# Nanobody mutants against a 3-keto-disaccharide hydrolase domain-containing protein

The target was a 3-keto-disaccharide hydrolase domain-containing protein from Verrucomicrobiota.

Target sequence: MLRTALRRSQKRQGLRHSKTLSRLLLALGLATISTQAAEPLYQNDFEKTEIGEVPDDFLVLDGGFEVKAEGGKKFLELPGAPLDSFGFMFGPSARHGNEISARMFGTKKGRRYPVFGLALNGVNGFRLQVAPAKRSIELLKGKDIVTKTTFRWGGGSWLRLSLDVQQTGDAEWTISGRVWEDGKKAPSKPTLTHKETKEPRNGKPSIWGSPYSGTPIRYDDIVVKKLAK

Starting nanobody, numbered sequentially: QVQLVESGGGLVQAGGSLRLSCAASGIIIRFYIMAWYRQDPGKQRALVARIISGEPIEYDDSVKGRFTISRDNAKNTVHLQMNSLKPEDTAVYYCNAEKAFSDKEYWGQGTQVTVSS

Predicted starting complex, target first:
Amino acid sequence: MLRTALRRSQKRQGLRHSKTLSRLLLALGLATISTQAAEPLYQNDFEKTEIGEVPDDFLVLDGGFEVKAEGGKKFLELPGAPLDSFGFMFGPSARHGNEISARMFGTKKGRRYPVFGLALNGVNGFRLQVAPAKRSIELLKGKDIVTKTTFRWGGGSWLRLSLDVQQTGDAEWTISGRVWEDGKKAPSKPTLTHKETKEPRNGKPSIWGSPYSGTPIRYDDIVVKKLAK
Amino acid sequence: QVQLVESGGGLVQAGGSLRLSCAASGIIIRFYIMAWYRQDPGKQRALVARIISGEPIEYDDSVKGRFTISRDNAKNTVHLQMNSLKPEDTAVYYCNAEKAFSDKEYWGQGTQVTVSS
């Protein structure tokens, strides 16, 4: 029996029998805790974008990105061809103090793997990427790998990536990257760190992919947030 | 085949203006970081101005306020408006196209700018 006069009229995300209690608990939690998580500066789970399209707020630099769906969940896909580097920008520009995170899914085909990642500080800024054919995770400044570590991943699963840039001293900025399996806890220590002595450039966050033949890349759950100091 | 063809260089009196143009073929400039570099005799090329969609335009401090980079995506052309020219601006100016996070990079052959005192 459908009883709720407001059962789905207020949006799907907020209209269940337990939604009033959930909203009251969130409201009470928010009202009583001054250290509560801040609203993200940007988020996109692709659920509001039509299949076959890209979000209106993306600046696509290159690539045939489009939203697809599988099992009732939408995500952004980059096709497995042509062989090039592709990416898009979104969200607010910043120099530091922010974190970008996302889920990324890559497949392999034989010995072929895609390369995929996310970035801060514009196109010549900092990029964290997974390079499975090289068995590595790499942190780049512009085109240059500034640090890397060994990473073994067989493809066909979702990874979580995060990258942040924080001022850690008067003339010190620390760039921290993390890569872990989706569904597990984020690592407490960064997977990679790099330090700069000059303030990073102002620029937008971005997401990138370099597919190989037959290795499409999927992206989901993009978040940009301001980190507490 | 990618080509970047610069034009608009020449001789100008100090305080004058020139407008450089870079016509691109074989690439779509909207997808590239477009830039002007200049090279003084005996030195390496130095960035003058850089433009890419969705990012703040970047200028070398010595030209800020005097030079303006712009692009016309419909004509696939990048421009450098150079005002209040100084003898120190005398150099060969090069158009550059670079794809972000890629090894793809292209250069024009350059155009001479000479500013007389």
């Amino acid at each position: 029996m459908l009883r709720t006069a407001l059962r789905r009229s207020q949006k799907r995300q907020g209209l269940r029998h337990s939604k009033t209690l959930s909203r009251l608990l969130l409201a009470l939690g928010l009202a009583t805790i001054s250290t509560q998580a801040a609203e993200p500066l940007y988020q996109n789970d692709f659920e509001k974008t039509e299949i076959g399209e890209v979000p209106d707020d993306f600046l696509v630099l290159d690539g045939g990105f489009e939203v697809k769906a599988e099992g009732g969940k939408k995500f952004l896909e980059l096709p497995g061809a042509p062989l090039d580097s592709f990416g898009f920008m979104f969200g607010p520009s910043a120099r530091h103090g922010n974190e970008i995170s996302a889920r990324m899914f890559g497949t392999k085909k034989g010995r072929r793997y895609p390369v995929f990642g996310l970035a801060l500080n514009g196109v010549n800024g900092f990029r964290l990427q997974v390079a499975p054919a090289k068995r590595s995770i790499e942190l780049l400044k512009g085109k240059d790998i500034v640090t890397k570590t060994t990473f073994r991943w067989g493809g066909g699963s979702w990874l979580r990536l995060s990258l942040d840039v924080q001022q850690t001293g008067d003339a010190e900025w620390t760039i921290s990257g993390r890569v872990w399996e989706d569904g597990k806890k984020a690592p407490s220590k960064p997977t990679l760190t790099h330090k700069e002595t000059k303030e990073p450039r102002n620029g937008k966050p971005s997401i990138w992919g370099s597919p190989y033949s037959g290795t499409p890349i999927r992206y989901d759950d993009i978040v940009v947030k301001k980190l507490a100091k | 085949q990618v080509q970047l063809v610069e034009s608009g260089g020449g001789l100008v009196q100090a305080g004058g203006s020139l407008r450089l143009s870079c016509a691109a073929s074989g690439i779509i400039i909207r997808f590239y970081i477009m830039a002007w570099y200049r090279q003084d005799p005996g030195k390496q090329r130095a960035l003058v101005a850089r433009i890419i969609s969705g990012e703040p335009i970047e200028y070398d401090d010595s030209v800020k306020g005097r030079f303006t980079i712009s692009r016309d995506n419909a004509k696939n052309t990048v421009h450098l408006q150079m005002n209040s020219l100084k003898p120190e601006d005398t150099a060969v100016y090069y158009c550059n196209a670079e794809k972000a996070f890629s090894d793809k990079e292209y250069w024009g052959q350059g155009t001479q700018v000479t500013v007389s005192s």

All structures and binding outcomes here were computed, and none was measured experimentally.

## CDR3, CDR1 and nearby positions

The first mutant changed the binder's glutamate 98 to glutamine, at a CDR3 position that formed a salt bridge with the target's Lys143. It scored about level with the starting design and was not kept. Gln98 only grazed Lys143, suggesting that the salt bridge was dispensable.

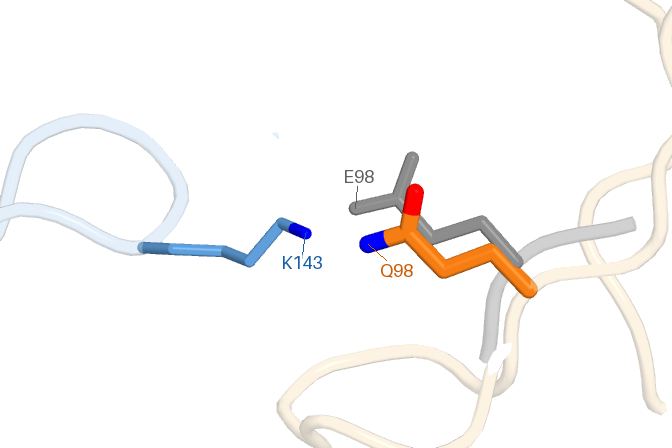
Glutamate 98 to glutamine near the target's Lys143, with the old side chain gray, the new one orange and target residues blue. Dashes in these pictures mark polar contacts in a single prediction; the description keeps to bonds found in a majority of the models.

The next mutant combined phenylalanine 31 to histidine with lysine 104 to arginine. Phe31 had rested against the target's Leu61 and Asp62, and Lys104 had paired with its Asp84. The predicted effect was neutral, and neither change was retained. His31 hydrogen-bonded to the Leu61 backbone and still met Asp62, while Arg104 preserved the salt bridge.

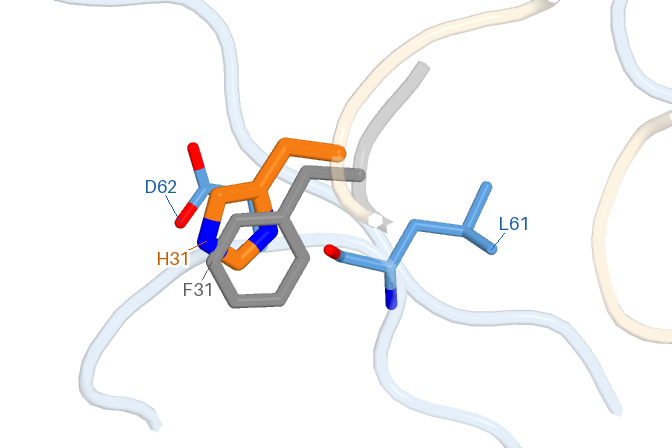
Phenylalanine 31 to histidine, with the target's Leu61 and Asp62.

Three changes then came together: isoleucine 28 to serine, isoleucine 52 to valine and serine 102 to threonine. Ile28 had no stable contact, while Ile52 and Ser102 brushed the target's Val123 and Lys143, respectively. By the model, binding was about as likely as before, so the starting design stayed. Val52 settled against Val123, but the other two positions remained peripheral.

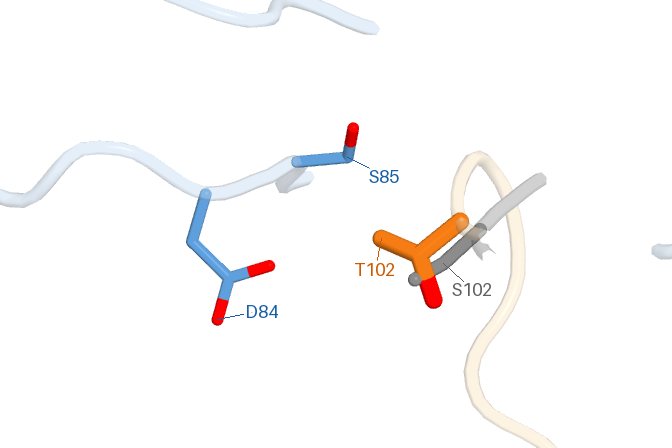
Serine 102 to threonine, with the target's Asp84 and Ser85.

Phenylalanine 101 to tyrosine was paired with serine 102 to asparagine. Phe101 had lain against the target's Val123 and Trp208, its backbone hydrogen-bonded to Ser85, while Ser102 grazed Lys143. This mutant scored below the starting design and was dropped. The model could not place it reliably. Tyrosine's hydroxyl may have lacked a partner, but either change could have been responsible.

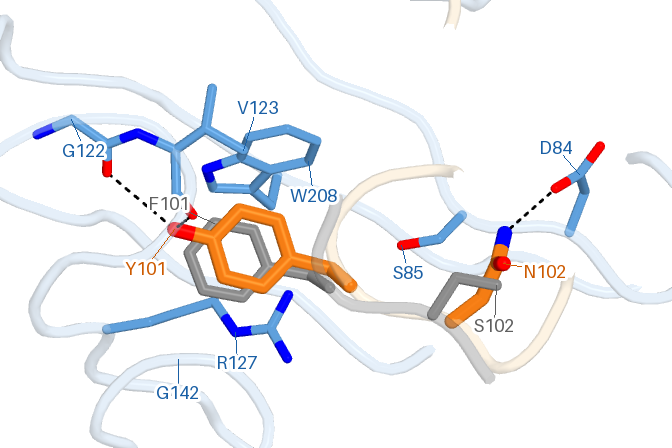
Phenylalanine 101 to tyrosine and serine 102 to asparagine, with target residues including Ser85, Val123 and Trp208.

In CDR1, phenylalanine 31 to tyrosine altered the ring lying against the target's Leu61 and Asp62. The predicted effect was negligible, and the change was not kept. Tyr31 met the same residues, so its hydroxyl apparently added little.

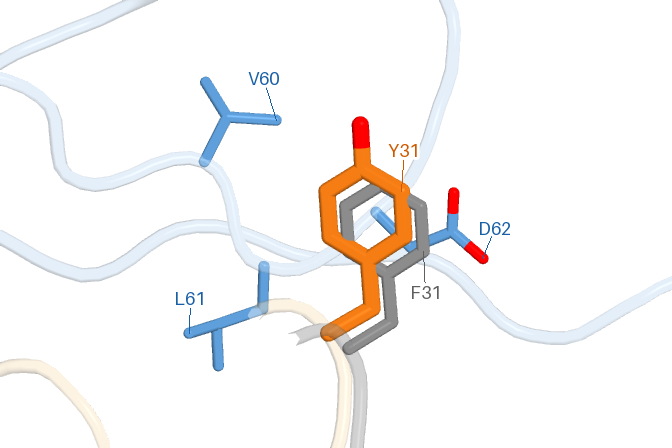
Phenylalanine 31 to tyrosine, with the target's Val60, Leu61 and Asp62.

## CDR2 beside the target's Val123

Isoleucine 52 to leucine reshaped a side chain that had only skimmed the target's Val123. The mutant was more likely to bind, by the model, and became the best design so far. Leu52 nestled against Leu61, Met89 and Val123, and the binder's Phe101 gained contact with the target's Phe88, although some packing elsewhere was lost. Leucine branches farther from the backbone, which probably helped it reach this hydrophobic patch.

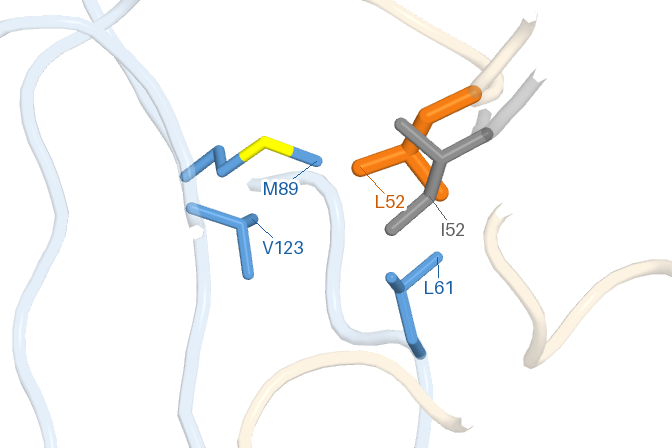
Isoleucine 52 to leucine, with the target's Leu61, Met89 and Val123.

Leucine 52 to histidine then put a polar ring at the position touching the target's Leu61, Met89 and Val123. The predicted effect was negative, so leucine stayed. His52 lost Met89, and the binder's Phe101 drew away from the target's Phe86, Gly87 and Phe88. Histidine probably matched this nonpolar surface less well.

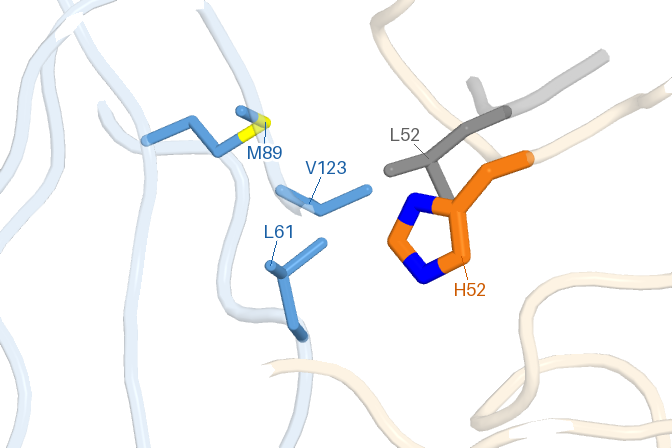
Leucine 52 to histidine, with the target's Leu61, Met89 and Val123.

## CDR3 and its neighbouring loops

One mutant combined glutamate 98 to tyrosine, lysine 99 to asparagine and phenylalanine 101 to glycine. Glu98 had bonded to the target's Asn124 and Lys143, Lys99 had formed salt bridges with Asp62 and Asp84, and Phe101 had sat among Phe86, Gly87, Phe88, Val123, Ser206 and Trp208. It scored far below the best design so far and was discarded. The nanobody took a different pose, contacting the target's Thr168, Lys189, Pro190 and Lys195. Losing the ring and both charges together probably removed its hold on the original site.

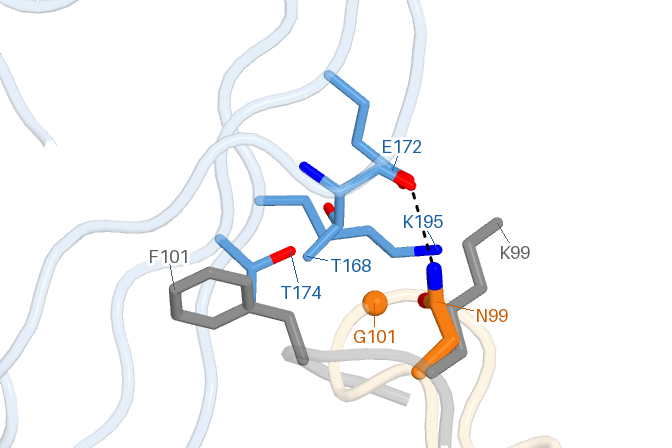
Phenylalanine 101 to glycine and lysine 99 to asparagine, with the old binder overlaid on the new pose near the target's Thr168, Glu172, Thr174 and Lys195.

In CDR2, proline 56 to valine replaced a residue resting on the target's Ser93. The model rated this mutant less likely to bind, and proline was retained. Val56 made no lasting contact, and the neighbouring Glu55 lost its hold on the target's Met89 and Val123 backbone. Proline's rigidity may have kept the loop in position.

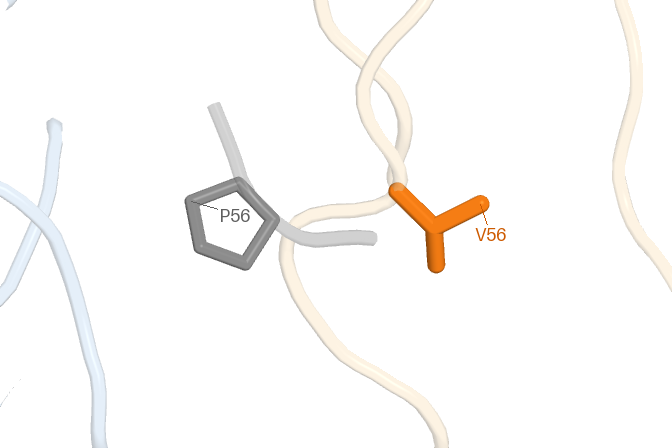
Proline 56 to valine, with the old binder overlaid on the new pose and no target residue close enough to draw.

Phenylalanine 101 to tryptophan enlarged the ring that sat between the target's Phe86–Phe88 strand and Val123, Ser206 and Trp208. The predicted effect was positive, and the change was carried forward. Trp101 kept those contacts, reached Leu61, and hydrogen-bonded to Ser206 and the Val123 backbone, while its own backbone bonded to Ser85 and Asn124. The indole probably filled the site more fully while supplying a hydrogen-bond donor. The binder's Glu98 lost its salt bridge, again suggesting that this pairing was optional.

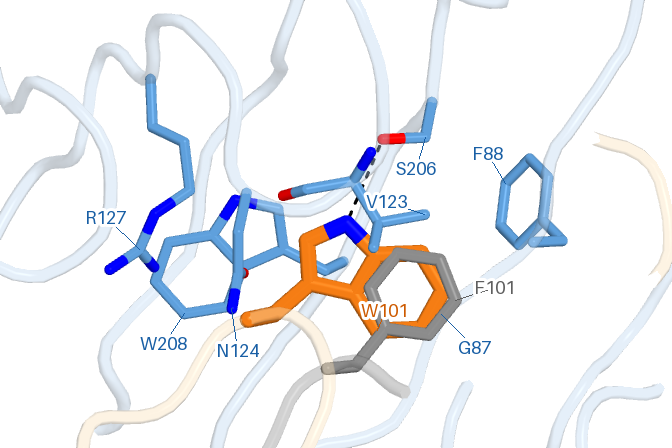
Phenylalanine 101 to tryptophan, with target residues including Phe88, Val123, Ser206 and Trp208.

Isoleucine 29 to valine, serine 53 to alanine and alanine 100 to proline were introduced together. Ile29 had no persistent contact, Ser53 skimmed the target's Leu61 and Met89, and Ala100 lay against its Val123. The mutant scored above the best design so far and replaced it. Pro100 touched both Leu61 and Val123, whereas Val29 and Ala53 made little or no contact. Proline may have stiffened CDR3 beside Trp101, but its contribution was not isolated.

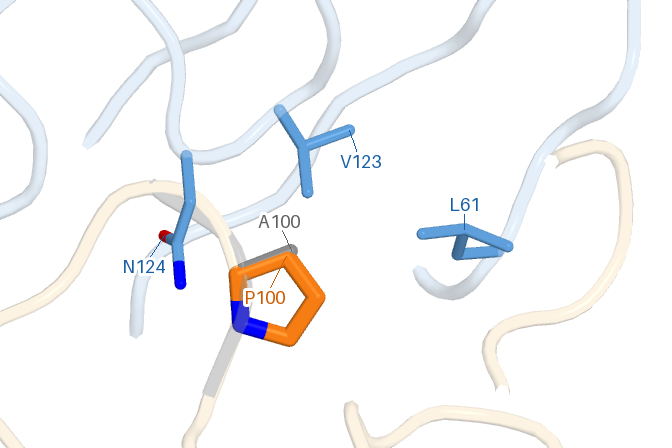
Alanine 100 to proline, with the target's Leu61, Val123 and Asn124.

## CDR2 and CDR1 around the target's Arg201 and Leu61

Glutamate 55 to arginine reversed the charge of a residue that touched the target's Met89, hydrogen-bonded to the Val123 backbone and paired with Arg201. The predicted effect was strongly negative, and the mutant was dropped. No dependable pose emerged. Arginine probably could not reproduce the carboxylate's hydrogen bond and may have been repelled by Arg201.

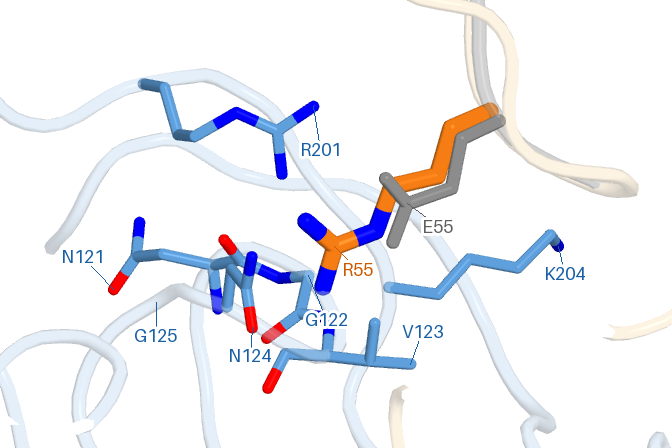
Glutamate 55 to arginine, overlaid on the earlier design's pose, with target residues including Val123, Arg201 and Lys204.

Glycine 54 to glutamate added a side chain where the binder had only brushed the target's Leu59, Met89 and Lys204. By the model, binding became less likely, so glycine stayed. Glu54 leaned on Leu59 without forming a salt bridge to Lys204, and the binder's Phe31 lost contact with the target's Asp62. An unpaired charge against leucine, or strain in the turn, could explain the result.

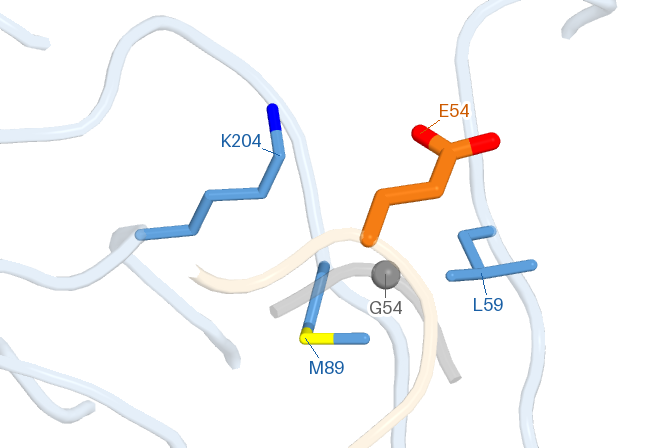
Glycine 54 to glutamate, with the target's Leu59, Met89 and Lys204.

Phenylalanine 31 to proline was combined with glutamate 58 to arginine. Phe31 had contacted the target's Leu61 and Asp62, and Glu58 had formed a salt bridge with its Arg201. This mutant scored above the best design so far, and both changes were kept. Pro31 rested on Asp62, and the adjacent Arg30 gained hydrogen bonds to the target's Val60 and Leu61 backbone, perhaps because proline reshaped CDR1. Arg58 lay against Arg201 despite their like charges, so its contacts offered no clear explanation. Neither change was tested alone.

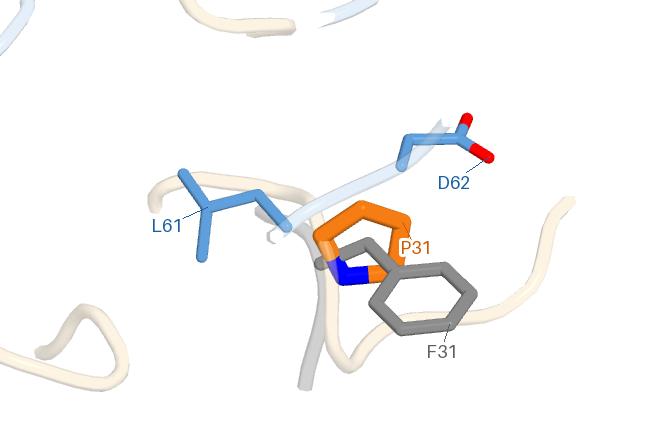
Phenylalanine 31 to proline, with the target's Leu61 and Asp62.

## The complete interface

That mutant was the best overall, scoring far above the starting design with a confidently predicted interface. It carried Val29, Pro31, Leu52, Ala53, Arg58, Pro100 and Trp101.

Final sequence: QVQLVESGGGLVQAGGSLRLSCAASGIIVRPYIMAWYRQDPGKQRALVARILAGEPIRYDDSVKGRFTISRDNAKNTVHLQMNSLKPEDTAVYYCNAEKPWSDKEYWGQGTQVTVSS

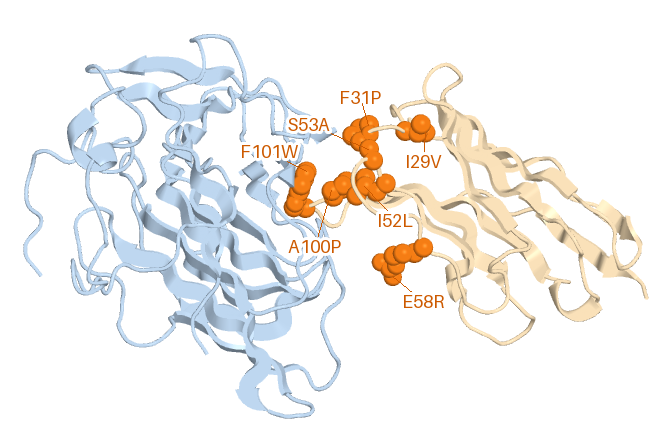
The final complex, with the target pale blue, the binder pale orange and side chains that differ from the start as orange spheres.

The predictions favored a hydrophobic centre: tryptophan at binder position 101, against the target's Phe86–Phe88 strand and Trp208, and leucine at 52, against its Leu61 and Val123. Both were supported by single changes. Pro100 extended this packing but, like Pro31 and Arg58, was favored only in combination.

Around that centre, the preferred design used Glu55 to bond to the target's Val123 backbone, Arg30 to bond to the Val60–Leu61 backbone, and Lys99 and Lys104 to pair with the acidic Asp62–Asp84 patch. The model favored keeping Gly54 and Pro56, and tolerated glutamine at 98 and several rings at 31. It disfavored histidine at 52, glutamate at 54, valine at 56, tyrosine at 101 paired with asparagine at 102, and especially a positive charge at 55 or the joint loss of CDR3's ring and neighbouring charges.